# Nanobody mutations at the surface of an antibiotic biosynthesis monooxygenase

The surface that the nanobody covered on its target, an antibiotic biosynthesis monooxygenase, comprised a helix rich in charged side chains, a loop and a neighbouring stretch of strand.

Target sequence: MDVVVRTYTGKGSKELFSLLEKHKAEVEKLMRAVKGFESYTLARSSDGEGGLSMTVCHDKAGTEESVKLAREWISKNAAGINVDAPKVSMGSIIIHATK

Starting nanobody: QVQLVESGGGLVQAGGSLRLSCAASGFTFSDYVMGWYRQAPGKQRELVAAIEVYNFRSYADFVKGRFTISRGNAKNTVYLQMNSLSVEDTAVYYCATGRDDLGLTYEFFYWGQGTQVTVSS

The two are predicted to dock like this:
């Protein structure tokens, strides 16, 4: 299993996360359609100025598809927000524990 | 054929502003990452700013909010608004085009001829 984390801390990030929250049902539906989808977490940073997403998929192709779909969605729906690029981190999962 | 033509460089006093433009032709402008590089005498060419296909913007740490990259897809033009200029910003500024890797890295493969920016104290 693979993970991608997208961390938004720059200009436009607060506004972006307000938009994502408003459309959370649509965003969840989009991520669930990714081939090999396992989990998706979207969280505001503690200071409220931005946030992060964490997507887990069965393989790297799934996490790459999730990044593409997220970028496309944001481009279409956040066109009026000048969003600084997030930091993108990818990796192979060693432990993925849920209750 | 790919062409990138920079304009808007010149001489400016420290604290001043310049707006660089780069007119692009010979490729589908909206499909590529656009960037600004600079090269000062005796230094390596360094990335200043990039604007991704999906309009995400990225800046070098030394920019510190002073510069803004933008793109006008209708005009096939990328811009760099440069404010609060200092002597250390003196360099040849190059427009570049390339691809990104899902926002992980950029690979630039065409550059313009450059435009000189000189900041006097």
């Amino acid at each position: 299993m693979d993970v991608v984390v997208r961390t938004y801390t720059g200009k436009g990030s607060k506004e972006l996360f307000s938009l994502l929250e408003k459309h959370k049902a649509e965003v969840e539906k989009l991520m669930r359609a990714v081939k090999g989808f396992e989990s998706y977490t979207l969280a505001r940073s503690s200071d409220g100025e931005g946030g992060l997403s964490m997507t887990v998929c069965h393989d790297k192709a799934g996490t790459e598809e999730s990044v593409k779909l997220a970028r496309e969605w944001i481009s279409k729906n956040a066109a009026g927000i000048n969003v600084d690029a997030p930091k993108v981190s990818m990796g192979s999962i060693i432990i993925h524990a849920t209750k | 054929q790919v062409q990138l033509v920079e304009s808007g460089g010149g001489l400016v006093q420290a604290g001043g502003s310049l707006r660089l433009s780069c007119a692009a032709s010979g490729f589908t402008f909206s499909d590529y990452v656009m960037g600004w590089y600079r090269q000062a005498p005796g230094k390596q060419r360094e990335l200043v700013a990039a604007i991704e296909v999906y309009n995400f913007r990225s800046y070098a740490d030394f920019v510190k909010g002073r510069f803004t990259i933008s793109r006008g897809n209708a005009k096939n033009t990328v811009y760099l608004q440069m404010n609060s200029l200092s002597v250390e910003d003196t360099a040849v500024y190059y427009c570049a085009t390339g691809r990104d890797d899902l926002g992980l890295t950029y690979e630039f493969f065409y550059w313009g001829q450059g435009t000189q920016v000189t900041v006097s104290s």

All structures and changes in binding described here were computed, and none was measured.

In the starting complex, the nanobody's E52 (CDR2) and D100 (CDR3) formed salt bridges with R71 of the target helix. Within CDR2, Y54 lay against target R71, E72 and S75, F56 spanned the helix and loop, and R57 ran along the loop, making backbone hydrogen bonds and pairing with target D84. In CDR3, L102 met target E64 and V67, while L104 rested on target V88. Each design was compared with the baseline, the best design up to that point.

## G103->W

Predicted affinity fell sharply with G103->W. The CDR3 glycine had only grazed target R71 and V88, and the tryptophan variant could not be placed reliably, leaving no contacts to explain the loss. The starting nanobody remained the baseline.

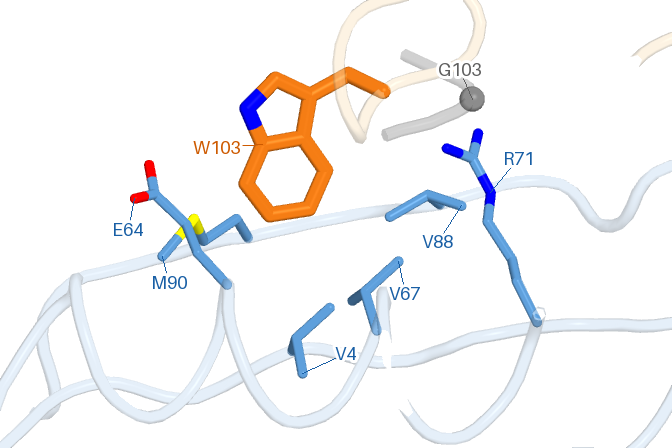
G103->W near target V67, R71 and V88, with the old side chain in gray, the new in orange and target residues in blue. Dashes in these pictures mark polar contacts in a single prediction; a bond that most other predictions lack is treated as absent in the text.

## E52->D + R99->T + L104->I

The combination E52->D + R99->T + L104->I was predicted to be beneficial and became the baseline. The shorter D52 kept the salt bridge to target R71, and CDR3 position 99 made no lasting contact before or after. I104 reached target M90 as well as V88, while Y54 lost its hydrogen bond to target E72. Isoleucine may have suited the hydrophobic strand surface, but no mutation could be credited individually.

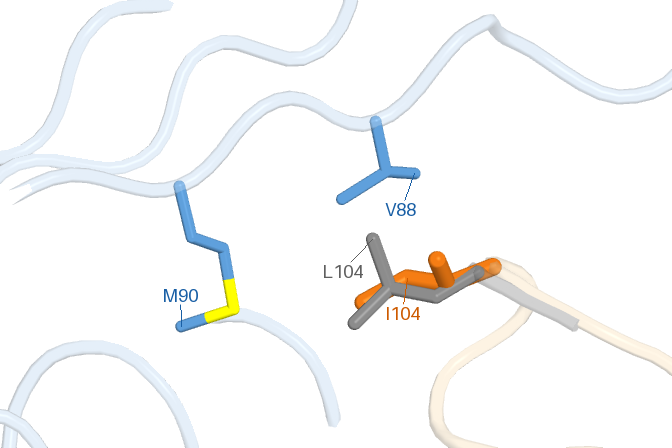
L104->I beside target V88 and M90.

## D101->Y + G103->W

With D101->Y + G103->W, predicted affinity increased, and both mutations were carried forward. Unlike the aspartate, Y101 engaged target E64, through packing and a hydrogen bond. W103 lay across target V67, R71, A85, P86 and V88, a largely nonpolar patch suited to an indole ring. F56 exchanged target P86 for S75, Y54 left target E72, and R57 lost its backbone hydrogen bond with target V83.

The same tryptophan had been strongly disfavored in the starting nanobody, so its effect apparently depended on Y101, the previously retained mutations, or both.

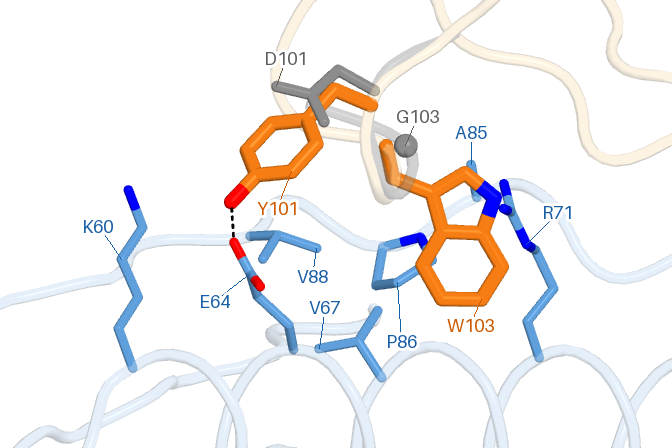
D101->Y + G103->W with target E64, V67, R71, A85, P86 and V88.

## Y101->E

Y101->E made the nanobody less likely to bind, by the model, and was not retained. Glutamate kept neither the packing nor the hydrogen bond with target E64. That loss probably accounted for the result, perhaps compounded by repulsion between the two acids.

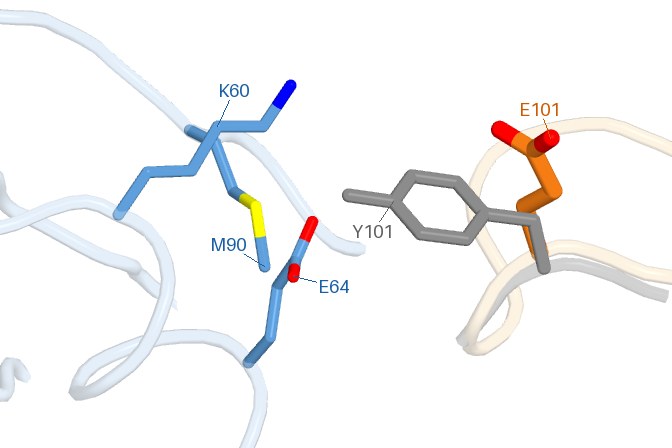
Y101->E near target K60, E64 and M90.

## F56->D

F56->D was predicted to be strongly deleterious, and the baseline stood. The phenyl ring had contacted target R71, I74, S75, V83 and A85, whereas the variant had no dependable binding geometry. A small, charged side chain was presumably a poor match for this mostly hydrophobic junction of helix and loop.

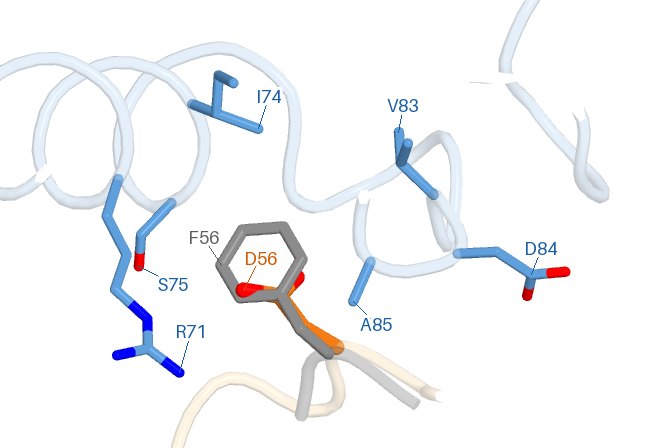
F56->D among target R71, I74, S75, V83 and A85.

## N55->G + W103->G

Predicted affinity decreased with N55->G + W103->G, and neither mutation was kept. In CDR2, G55 brushed target V83, where asparagine had made no stable contact. G103 retained only a marginal contact with target R71. The CDR2 contacts with target E72, P86 and the V83 backbone returned as F56 left target S75, but this seemingly did not make up for the missing indole.

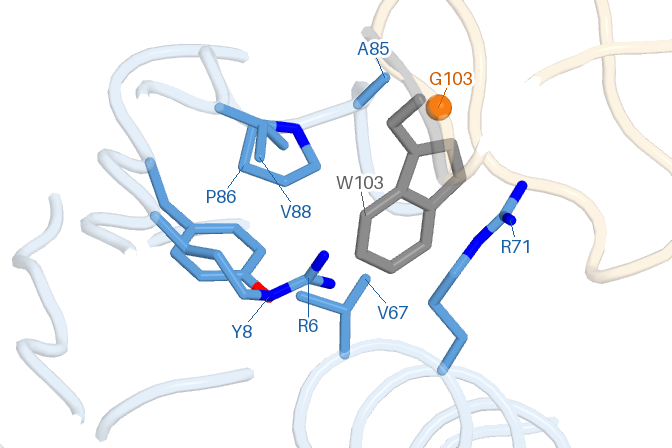
W103->G with target V67, R71, A85, P86 and V88.

## R57->K + W103->E

A large fall in predicted affinity followed R57->K + W103->E, leaving the baseline unchanged. K57 still hydrogen-bonded to target N82 and A85 but lacked the salt bridge to D84. E103 formed salt bridges with target R6 and R71 while giving up V67, A85 and V88, and Y101 no longer packed against target E64. The new charge pairs appeared insufficient to offset these losses.

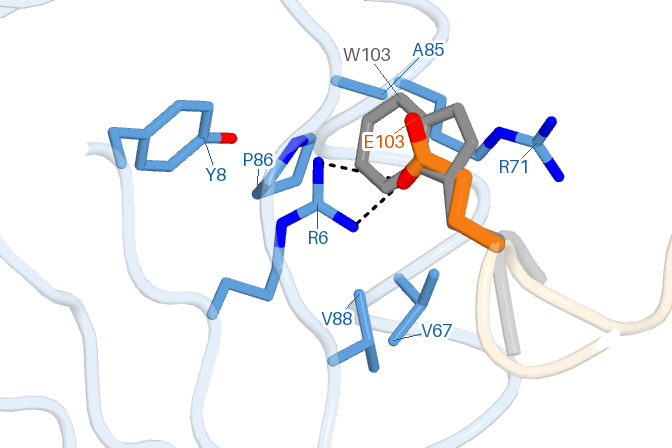
W103->E near target R6, V67, R71, P86 and V88.

## F56->N + Y59->V + I104->R

The design carrying F56->N + Y59->V + I104->R was far less likely to bind, by the model, and was discarded. No reliable complex emerged. Y59 in CDR2 had only skimmed target D84 and K87, so the polar replacements for F56 and I104, both on hydrophobic surfaces, were the more plausible causes, although their effects were not separated.

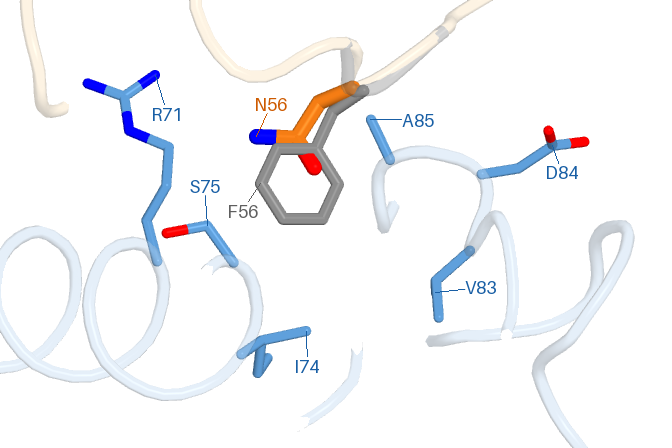
F56->N laid onto the baseline pose, with target R71, I74, S75, V83 and A85.

## R57->M + D100->G + W103->Y

Predicted affinity fell steeply with R57->M + D100->G + W103->Y, and the baseline was kept. The variant's position on the target was uncertain. It lacked the charges that had paired with target D84 and R71, and offered a smaller ring to the patch around target V67 and P86. Any of these changes could have contributed.

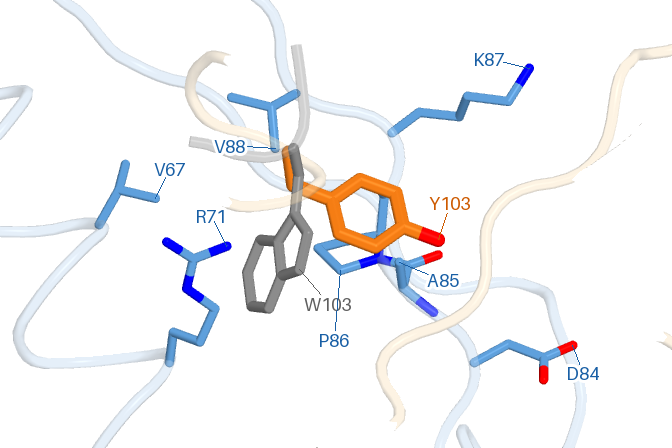
W103->Y laid onto the baseline pose, with target V67, R71, A85, P86 and V88.

## F56->Y + Y59->H + D100->K

Together, F56->Y + Y59->H + D100->K were predicted to be highly deleterious and were not adopted. No trustworthy arrangement was obtained. Lysine put a positive charge where D100 had paired with target R71, suggesting repulsion, and tyrosine added a hydroxyl to the ring beside target I74 and V83. Neither effect could be separated from that of H59.

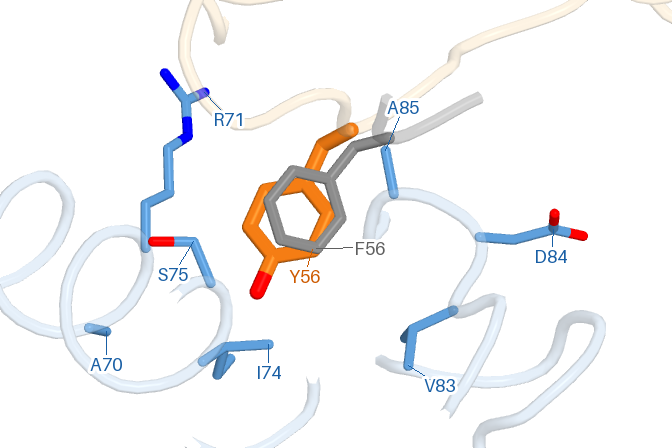
F56->Y among target A70, R71, I74, S75, V83 and A85.

## Y101->M

Y101->M lowered predicted affinity, so tyrosine stayed. Methionine, like glutamate, made no persistent contact with the target. Since an uncharged replacement was also disfavored, the loss of tyrosine's interactions with target E64 seemed a better common explanation than charge repulsion.

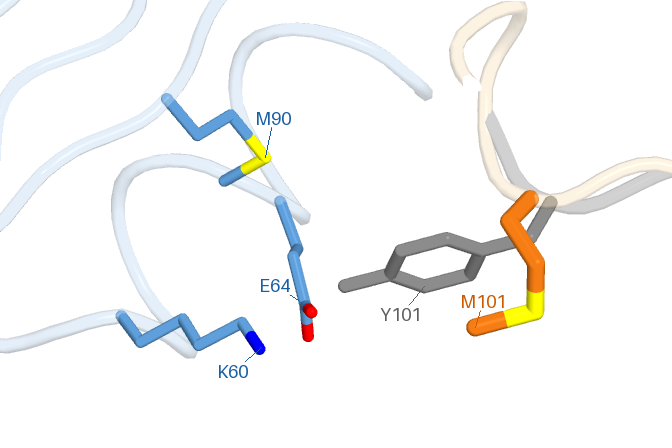
Y101->M near target K60, E64 and M90.

## Y54->F + W103->P

By the model, Y54->F + W103->P made binding much less likely, and the pair was set aside. The complex could not be modelled with confidence. Phenylalanine preserved the ring that had lain against target R71 and S75, whereas proline removed the indole and constrained the CDR3 backbone. Proline was thus the likelier cause, though it was not tested alone.

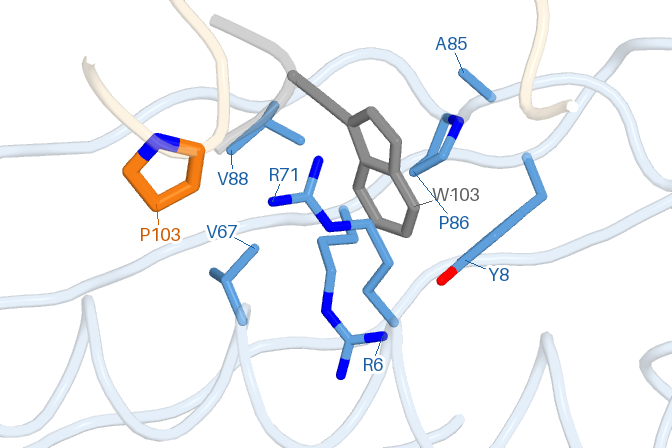
W103->P laid onto the baseline pose, with target V67, R71, A85, P86 and V88.

## E107->T

Predicted affinity rose with E107->T, and this design became the baseline. Neither glutamate nor threonine at this CDR3 position touched the target consistently, so the contacts did not explain the gain. An indirect effect on loop shape or overall charge was possible.

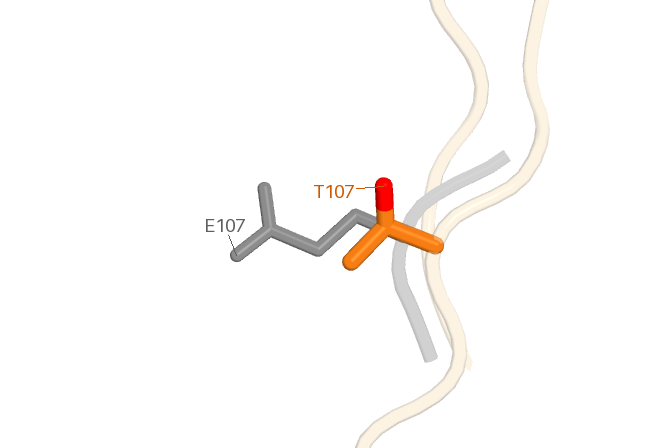
E107->T, with no target residue close enough to be drawn.

## L102->Y + I104->L

L102->Y + I104->L greatly decreased predicted affinity and was not carried forward. Y102 kept contact with target E64 and V67 but lost K68. L104 touched target S89 in addition to V88 and M90, and W103 gained target R6. These modest shifts did not account for so large a decline, and added contacts were evidently no guarantee of a better design.

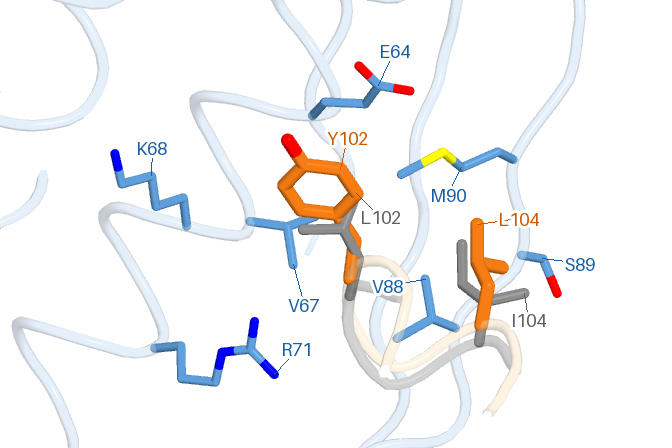
L102->Y + I104->L with target E64, V67, K68, V88, S89 and M90.

## F56->M + L102->E

For F56->M + L102->E, the prediction was strongly deleterious, and the baseline held. Of the ring's former partners, M56 retained only target I74 and A85. E102 left target E64 and formed a salt bridge with R71. Elsewhere, Y59 gained a backbone hydrogen bond to target K87, and R57 stopped packing against target N82. New polar interactions again seemed a poor exchange for hydrophobic packing.

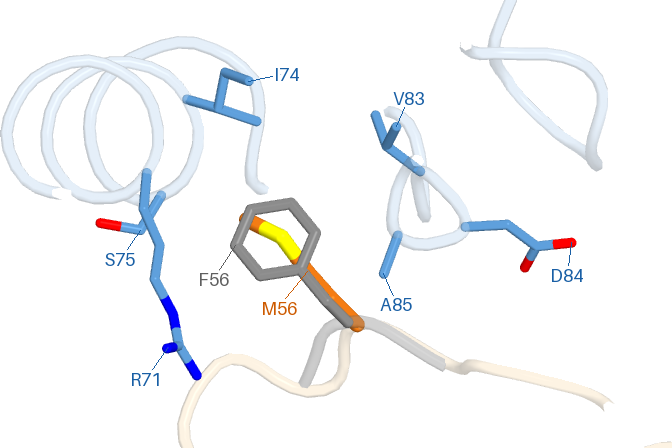
F56->M among target R71, I74, S75, V83 and A85.

## W103->G

On its own, W103->G reduced predicted affinity, and tryptophan was retained. Its broad packing gave way to a glancing contact with target R71, while L102 lost target K68 and F56 traded target S75 for P86. This design isolated the value of W103 in this background, which probably came from bridging the helix, loop and strand.

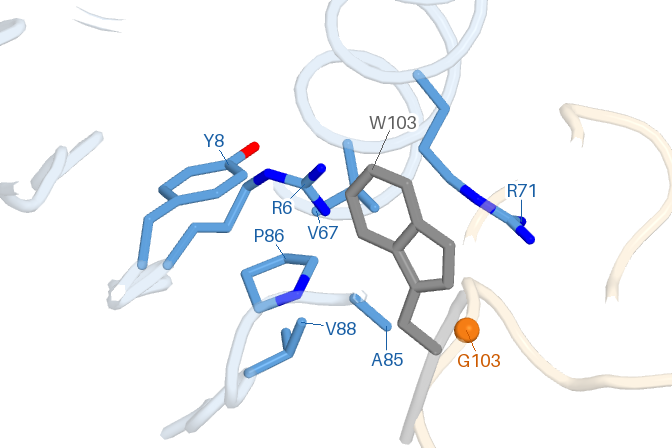
W103->G beside target V67, R71, A85, P86 and V88.

## The resulting nanobody and the target's preferences

The best design carried E52->D + R99->T + D101->Y + G103->W + L104->I + E107->T. Its interface was modelled with confidence, and its predicted affinity was far above that of the starting nanobody.

Final sequence: QVQLVESGGGLVQAGGSLRLSCAASGFTFSDYVMGWYRQAPGKQRELVAAIDVYNFRSYADFVKGRFTISRGNAKNTVYLQMNSLSVEDTAVYYCATGTDYLWITYTFFYWGQGTQVTVSS

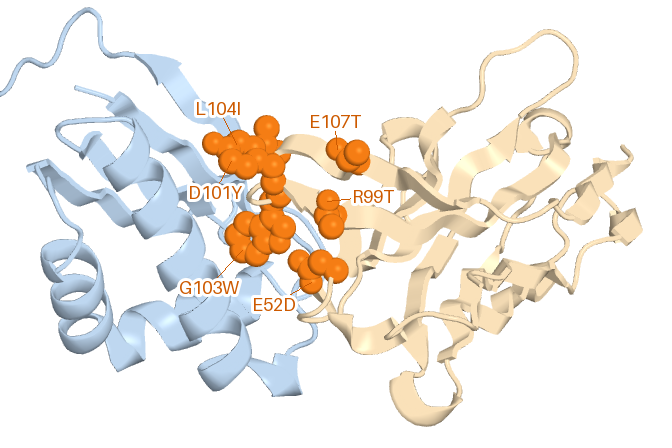
The whole final complex, with the target in pale blue, the nanobody in pale orange and side chains that differ from the start as orange spheres.

The predictions favored a binder that surrounded target R71 with acids at positions 52 and 100 and aromatic rings at 54, 56 and 103. Phenylalanine at 56 and tryptophan at 103 covered the hydrophobic surface between helix and loop, although tryptophan was favored only in the company of other mutations. Around this centre, the preferred residues were arginine at 57 for target D84 and the loop backbone, tyrosine at 101 for target E64, leucine at 102 along the helix, and isoleucine at 104 on target V88 and M90. Threonine was preferred to glutamate at 107 without any steady contact.

The predictions disfavored removing the rings at 56, 101 or 103. They also went against combinations that removed the charges at 57 or 100, or that placed charged side chains at 102, 103 or 104, even when new salt bridges formed.